The starting design is a nanobody set against a largely helical patch of human Alsin (ALS2), which it meets with its CDR2 and CDR3 loops.

Target sequence: GYIASLHELATTERRFYSKLSDIKSQILRPLLSLENLGTTTTVQLLQEVASRFSKLCYLIGQHGASLSSFLHGVKEARSLVILKHSSLFLDSYTEYCTSITNFLVMGGFQLLAKPAIDFLNKNQELLQDLSEVNDENTQLMEILNTLFFLPIRRLHNYAKVLLKLATCFEVASPEYQKLQDSSSCYECLALHLGRK

Starting nanobody: QVQLVETGGGLVQPGGSLRLSCTASGFTFTYYAMNWVRQAPGKGLEWLSGIVSRGGSTHYADSVKGRFTISRDNAKNTLYLQMNSLQPDDTAVYFCAKGGRYFDYMDSPDAFDIWGQGTQVTVSS

The two are predicted to dock like this:
């Protein structure tokens, strides 16, 4: 039912938040702390990626906390940030996708200086674990690509959960229509950003 | 010694403008994101704005978006905050604070390690 679907969303959101937090703390922050990271342009583009990634972490963390508070009866529900404040959430995803696309178009991780490449190679097992890539022969650049597009893949999951929640209401109801419309927004965005 | 010094505060009428400056010394200014934070009388710290290390990307709290503009001059090791359309509830001590190597939305003001002494802004008739 509705509550069971919210528990699933809360659980998966908490898990996703933890994964993004680990990527930020174990990969992005240490990488950007290196003295010799690359050219000025490359560093600026990667700094923008990290900033936008951290904004997504923040919003996802707030969403997970709101869902948890509602489900445990601590507080009135602001349970569906992805529904209630969808423009902020969707704008942040768009900003992030733009930042990673700009970085990759300019050469991406391949243009990093040797100390940065060495850091990434030394952490390849961690990168593979975080990205959930199963093939141990996967190249570092493919692992990084998968890892930094995980937020975009999550949009499909939000669209699916919103449709599942809609099934708890009559098709003619305002609640059904609102959830359906929101699901369509997330799916359209996911397809648009995935084409990059 | 690592130091941040704010200037440009003062008394202004509602609707007025002020430009705050923050001069940095003792560290490589161009490597770090920089922030403005304020504290109104009897209130906690409120993050206002941040700017990435090389000046390209700016970030604002909703309360000041559209009215305040952050900028930096890396040649002068100086951070700026242009404040327009000031209202009485903008009255506070304004601080600049050193961020990390990139602007991280999850960093709270309590986590910033290097702060200026603050400059008082008072908006009153």
């Amino acid at each position: 039912g509705y509550i069971a679907s919210l528990h699933e969303l809360a659980t998966t959101e908490r898990r996703f938040y933890s994964k993004l937090s680990d990527i930020k703390s174990q990969i992005l922050r240490p990488l950007l702390s290196l003295e010799n990271l690359g050219t000025t342009t490359t560093v600026q583009l990667l700094q923008e990626v990290a900033s936008r990634f951290s904004k997504l972490c923040y919003l996802i963390g707030q969403h997970g906390a709101s869902l948890s508070s509602f489900l445990h009866g601590v507080k009135e529900a602001r349970s569906l940030v992805i529904l209630k404040h969808s423009s902020l959430f969707l704008d942040s995803y768009t900003e992030y996708c733009t930042s990673i696309t700009n970085f990759l178009v300019m050469g991406g991780f391949q243009l990093l200086a040797k100390p940065a490449i060495d850091f990434l190679n030394k952490n390849q097992e961690l990168l593979q674990d975080l990205s959930e890539v199963n093939d141990e022969n996967t190249q570092l650049m493919e692992i990084l690509n998968t890892l930094f597009f995980l937020p975009i893949r999550r949009l499909h999951n939000y669209a699916k959960v919103l449709l599942k929640l809609a099934t708890c209401f009559e098709v003619a109801s305002p609640e059904y229509q609102k959830l359906q419309d929101s699901s369509s927004c997330y799916e359209c965005l996911a397809l648009h950003l995935g084409r990059k | 010694q690592v130091q941040l010094v704010e200037t440009g505060g003062g008394l202004v009428q509602p609707g007025g403008s002020l430009r705050l400056s923050c001069t940095a010394s003792g560290f490589t200014f161009t490597y770090y994101a920089m922030n403005w934070v304020r504290q109104a009388p009897g209130k906690g710290l409120e993050w206002l704005s941040g700017i990435v290390s090389r000046g390209g990307s700016t970030h604002y709290a909703d309360s000041v978006k559209g009215r305040f503009t952050i900028s930096r001059d890396n040649a002068k090791n100086t951070l700026y905050l242009q404040m327009n359309s000031l209202q009485p509830d903008d009255t506070a001590v304004y601080f600049c604070a050193k961020g990390g190597r990139y602007f991280d939305y999850m960093d709270s003001p309590d986590a910033f390690d290097i702060w200026g002494q603050g400059t008082q802004v008072t908006v009153s008739s």

Nothing here was measured in an experiment: structures and binding effects alike are computational predictions. Residues are numbered sequentially along each chain, not by an antibody scheme.

In CDR3, Arg101 and Tyr102 lie against target Leu32, Asp104 and Asp107 form salt bridges with target Arg29, and Tyr105 and Met106 meet target Tyr58. In CDR2, Ser53 and Ser57 hydrogen-bond to target Gln47 and Glu48 respectively, while Arg54 rests on target Thr40 and Gln44. Each trial alters the current lead, the best design so far, and is judged against it.

## Trial 1: Tyr105Trp

Tyr105Trp, in CDR3, is a predicted regression from the starting design. The tyrosine packs against target Ser54, Lys55 and Tyr58, and its backbone hydrogen-bonds to that serine. With tryptophan, the binder cannot be placed reliably. The larger ring may fit poorly, and tyrosine stays.

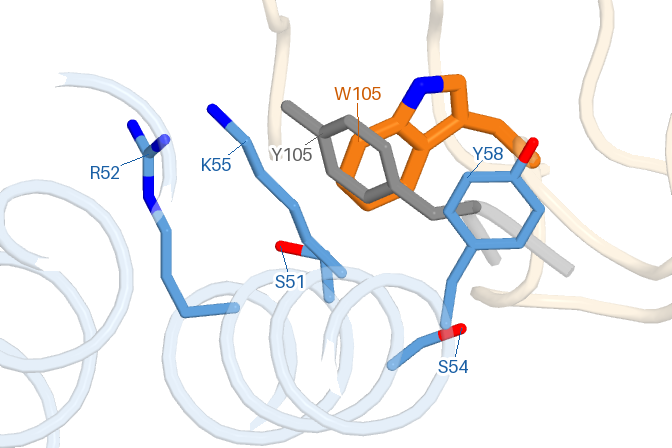
Tyr105Trp, with the old side chain in gray, the new one in orange, and target Ser51, Arg52, Ser54, Lys55 and Tyr58 in blue. Here and below, any dashes link polar atoms that lie close in one sampled model; the text counts only contacts that most of the models share.

## Trial 2: Arg54Ser

With Arg54Ser in CDR2, the binder's modelled hold probably loosens. Arginine reaches target Thr40 and Gln44, whereas the short serine only grazes Gln44. Reduced packing could be the cost, and the replacement is set aside.

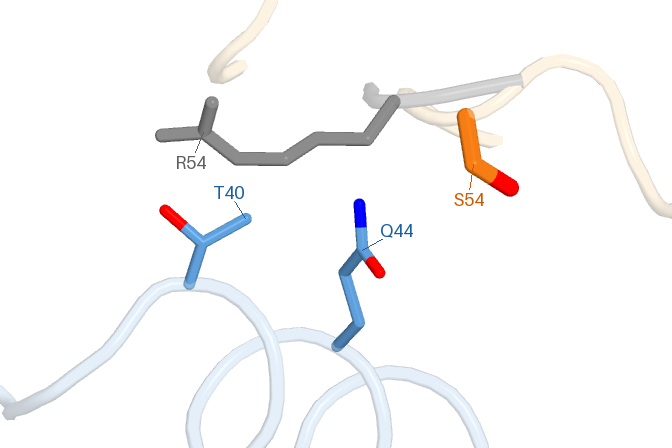
Arg54Ser beside target Thr40 and Gln44.

## Trial 3: Ser53Pro

This trial tests Ser53Pro in CDR2, and predicted binding rises. Serine's hydrogen bond to target Gln47 gives way to a faint touch, so the contacts do not explain the gain. Proline restricts the backbone and may steady a useful loop shape. This variant becomes the current lead.

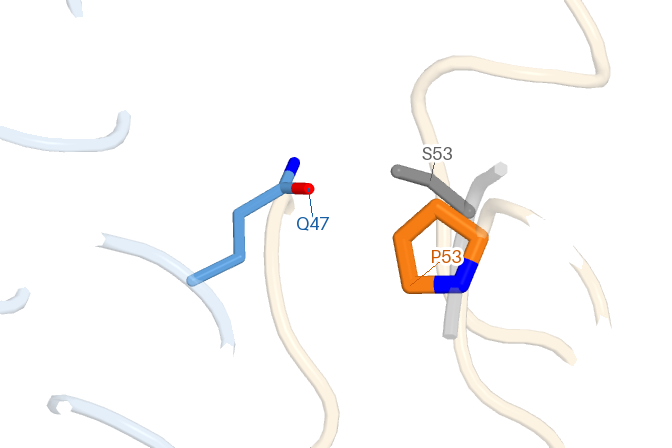
Ser53Pro beside target Gln47.

## Trial 4: Arg54Asn

Arg54Asn brings essentially no predicted change from the current lead. Arginine, which in this background rests only on target Gln44, is exchanged for an amide that hardly reaches it. Elsewhere, binder Tyr105 trades its packing with target Tyr58 for contact with Ser51 and a hydrogen bond to Arg52. The positive charge at binder position 54 seems dispensable, but the lead stays as it is.

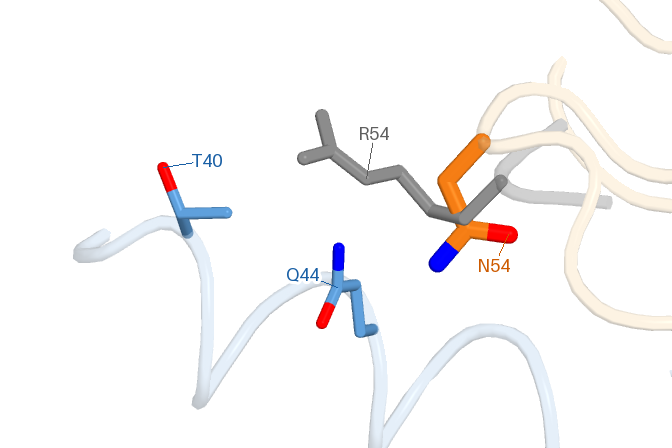
Arg54Asn with target Thr40 and Gln44.

## Trial 5: Tyr105Leu

With Tyr105Leu present, the binder's hold is expected to loosen sharply. Tyrosine lies against target Ser54, Lys55 and Tyr58, while the leucine variant has no dependable bound arrangement to compare. Since tryptophan also fares poorly, hydrophobic character alone appears insufficient here. Tyrosine is kept.

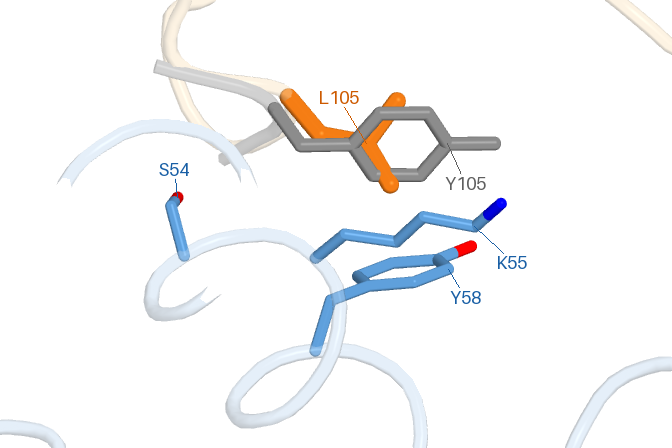
Tyr105Leu with target Ser54, Lys55 and Tyr58.

## Trial 6: Arg54Ala

Next comes Arg54Ala, and computed binding rises. Alanine still packs against target Gln44, although binder Met106 loses its contact with target Lys24. A methyl group may supply the useful packing without the cost of ordering a long, flexible chain, whereas the polar serine and asparagine only brush Gln44. Ala54 joins Pro53 in the current lead.

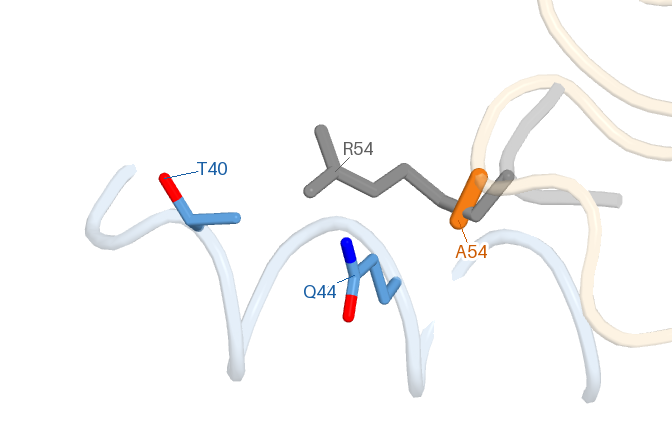
Arg54Ala near target Thr40 and Gln44.

## Trial 7: Tyr102Gln

Tyr102Gln, in CDR3, is a large predicted step back from the current lead. The tyrosine spans target Arg29, Leu32, Gln47 and Ala50, and with glutamine no convincing placement emerges. A flexible, polar amide plausibly cannot replace the broad packing surface of a ring. Tyr102 stays.

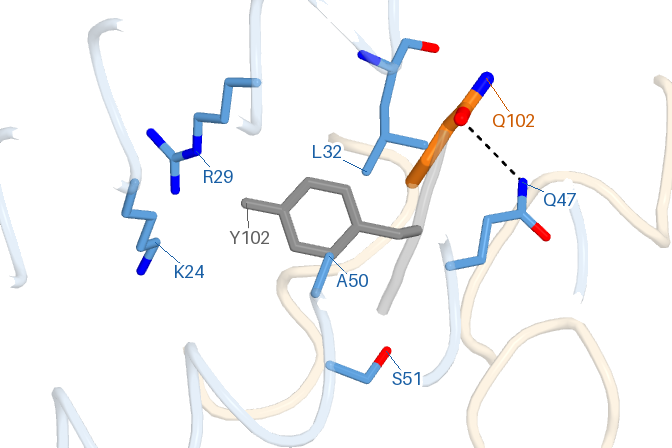
Tyr102Gln among target Lys24, Arg29, Leu32, Gln47, Ala50 and Ser51.

## Trial 8: Val52Thr and Met106Phe

With Val52Thr in CDR2 and Met106Phe in CDR3, the predicted hold stays about the same. Valine has no steady target contact, while threonine touches and hydrogen-bonds to target Glu48. The backbones of binder Gly56 and Ser57 also bond to Glu48, and binder Pro53 settles against target Gln47.

Phenylalanine keeps methionine's contacts with target Tyr17, Cys57 and Tyr58 and adds target Lys24 and Ser54. The extra contacts bring no clear advantage, and the two effects cannot be separated. Neither replacement is carried forward.

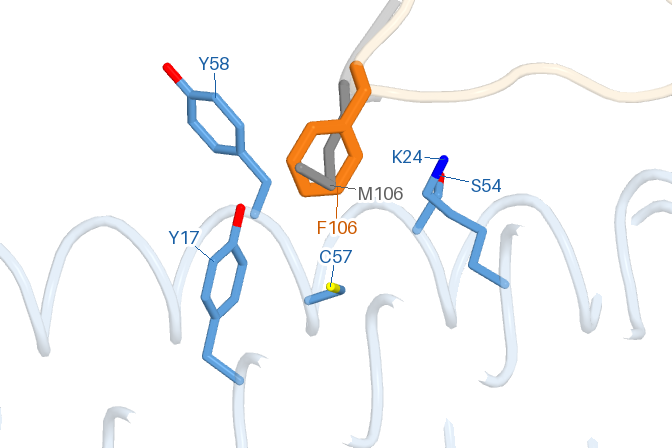
Met106Phe among target Tyr17, Lys24, Ser54, Cys57 and Tyr58.

## Trial 9: Asp104Trp and Met106Leu

This trial pairs Asp104Trp with Met106Leu in CDR3, and modelled binding drops steeply. In the lead, Asp104 forms salt bridges with target Lys24 and Arg29, and Met106 nestles against target Tyr17, Cys57 and Tyr58. The variant's position on the target is uncertain. Putting a bulky neutral ring where an acid met positive charges is a plausible cause, but leucine may contribute too. Both are dropped.

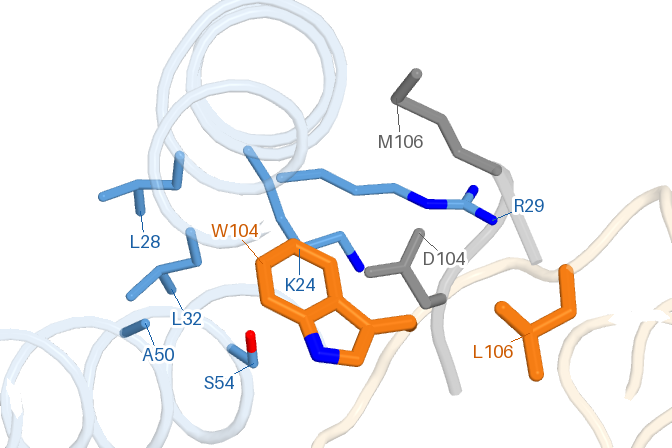
Asp104Trp and Met106Leu, with the old binder laid onto the new pose, near target Lys24, Leu28, Arg29, Leu32, Ala50 and Ser54.

## Trial 10: His59Lys and Met106Gln

His59Lys in CDR2, together with Met106Gln, is a large predicted regression. Histidine skims target Arg52, and lysine instead skims target Tyr58. Glutamine hydrogen-bonds to target Tyr17 and Lys24 and still meets Tyr58, but lacks methionine's packing with Tyr17 and Cys57.

Binder Tyr31 and Pro53 gain contacts with target Gln47, and binder Ser57 bonds to target Arg52, yet these do not compensate. The cause could be a polar amide in a mostly nonpolar spot, a positive charge near target Arg52 and Lys55, or both. The lead is unchanged.

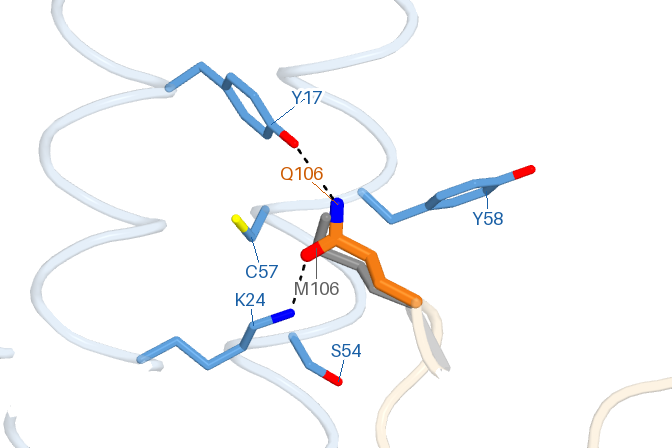
Met106Gln among target Tyr17, Lys24, Ser54, Cys57 and Tyr58.

## Trial 11: Ala54Tyr and Phe103Leu

When Ala54Tyr in CDR2 and Phe103Leu in CDR3 are present, the hold is predicted to loosen. Tyrosine reaches target Thr40 as well as Gln44, and leucine preserves the backbone hydrogen bond to target Ser51. Binder Pro53, Ser57 and Met106 gain contacts, but binder Arg101 loses its packing with target Leu32 and its bond to the backbone of Leu34. That loss may matter, though it cannot be pinned on either replacement. Neither is kept.

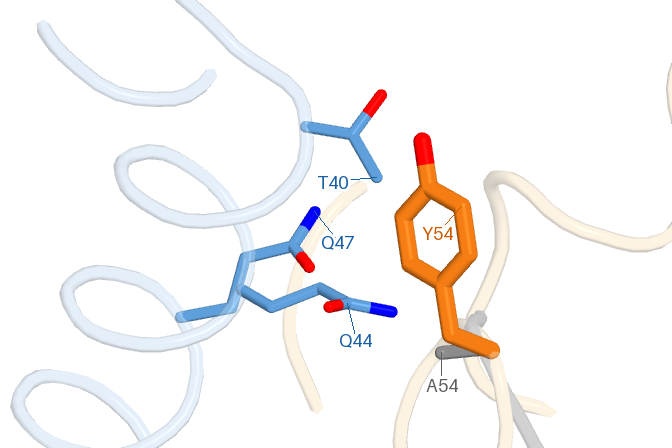
Ala54Tyr beside target Thr40, Gln44 and Gln47.

## Trial 12: His59Tyr

Here the replacement is His59Tyr, and predicted binding rises. Where histidine only brushes target Arg52, tyrosine hydrogen-bonds to it and lies against target Ser51, Arg52 and Lys55. Binder Pro53, Phe103 and Met106 also pick up packing with target Gln47, Ser51 and Lys24 respectively. The longer aromatic side chain seems to bridge a gap, offering a flat face and a polar tip without adding positive charge. Tyr59 enters the current lead.

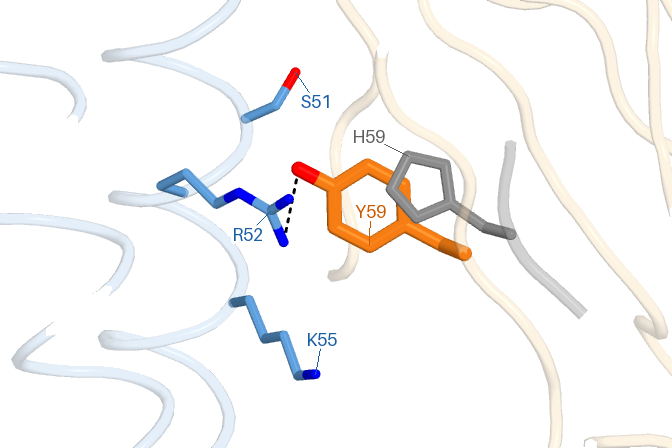
His59Tyr with target Ser51, Arg52 and Lys55.

## Trial 13: Gly56His

Gly56His, in CDR2, is computed to be about level with the current lead. Glycine scarcely meets target Glu48, while histidine hydrogen-bonds to it. Binder Tyr31, Arg101 and Asp104 gain contacts too, but Pro53 loses its packing with target Gln47, as do binder Tyr59 and Phe103 with target Ser51. The gains and losses may cancel, and glycine stays.

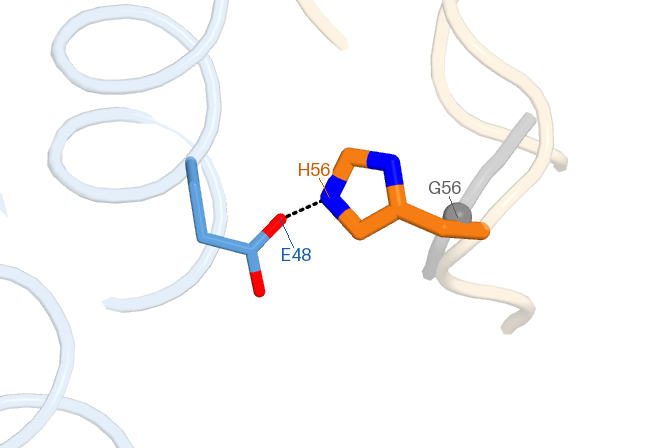
Gly56His beside target Glu48.

## Trial 14: Tyr105Leu

With Tyr105Leu, now on a lead carrying Ala54 and Tyr59, the predicted hold again loosens greatly. Leucine retains the backbone hydrogen bond to target Ser54 and the contacts with Lys55 and Tyr58, but no longer packs against that serine. Binder Tyr59 loses packing with target Ser51 and Arg52, and binder Phe103 with Ser51, despite other new contacts from binder Tyr31, Val52 and Phe103. The ring of Tyr105 may help seat the surrounding interface, and it is retained.

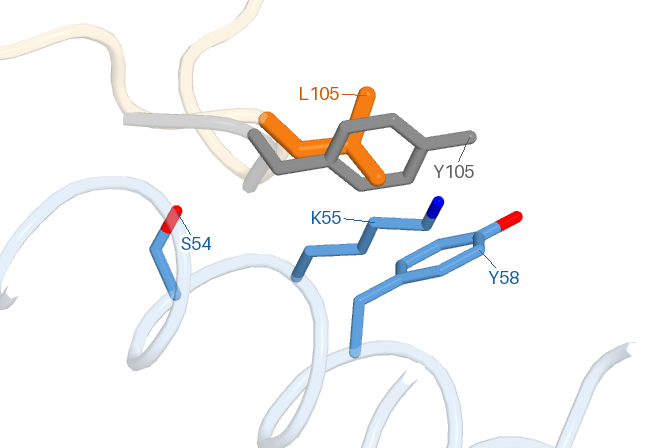
Tyr105Leu beside target Ser54, Lys55 and Tyr58.

## What Alsin wants from a binder

The best design overall carries Ser53Pro, Arg54Ala and His59Tyr. It is predicted to bind far better than the starting design, with a confidently modelled interface.

Final nanobody: QVQLVETGGGLVQPGGSLRLSCTASGFTFTYYAMNWVRQAPGKGLEWLSGIVPAGGSTYYADSVKGRFTISRDNAKNTLYLQMNSLQPDDTAVYFCAKGGRYFDYMDSPDAFDIWGQGTQVTVSS

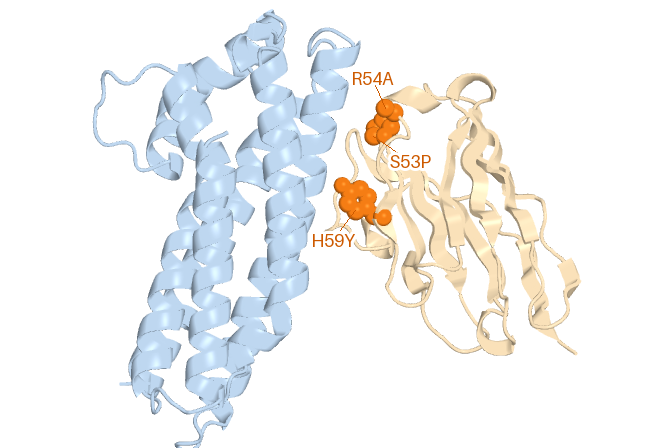
The whole final complex, with the target in pale blue, the binder in pale orange, and side chains that differ from the start as orange spheres.

The predictions favor an interface carried by CDR3, with tyrosine at binder position 102 against target Arg29, Leu32, Gln47 and Ala50, and another at 105 against target Ser54, Lys55 and Tyr58. Binder Asp104 and Asp107 complement the positive patch of target Lys24 and Arg29. Binder position 106 appears to suit a large nonpolar side chain such as methionine, although 104 and 106 are changed only in pairs and 107 is untested.

In CDR2, the predictions favor proline at 53, a compact alanine at 54, and tyrosine at 59 to reach target Arg52 and Lys55. They argue against glutamine at binder position 102 and leucine or tryptophan at 105. Less certainly, they warn against losing the acid at 104, or combining lysine at 59 with a polar residue at 106. Extra hydrogen bonds to target Glu48 bring no clear predicted gain in the variants that make them.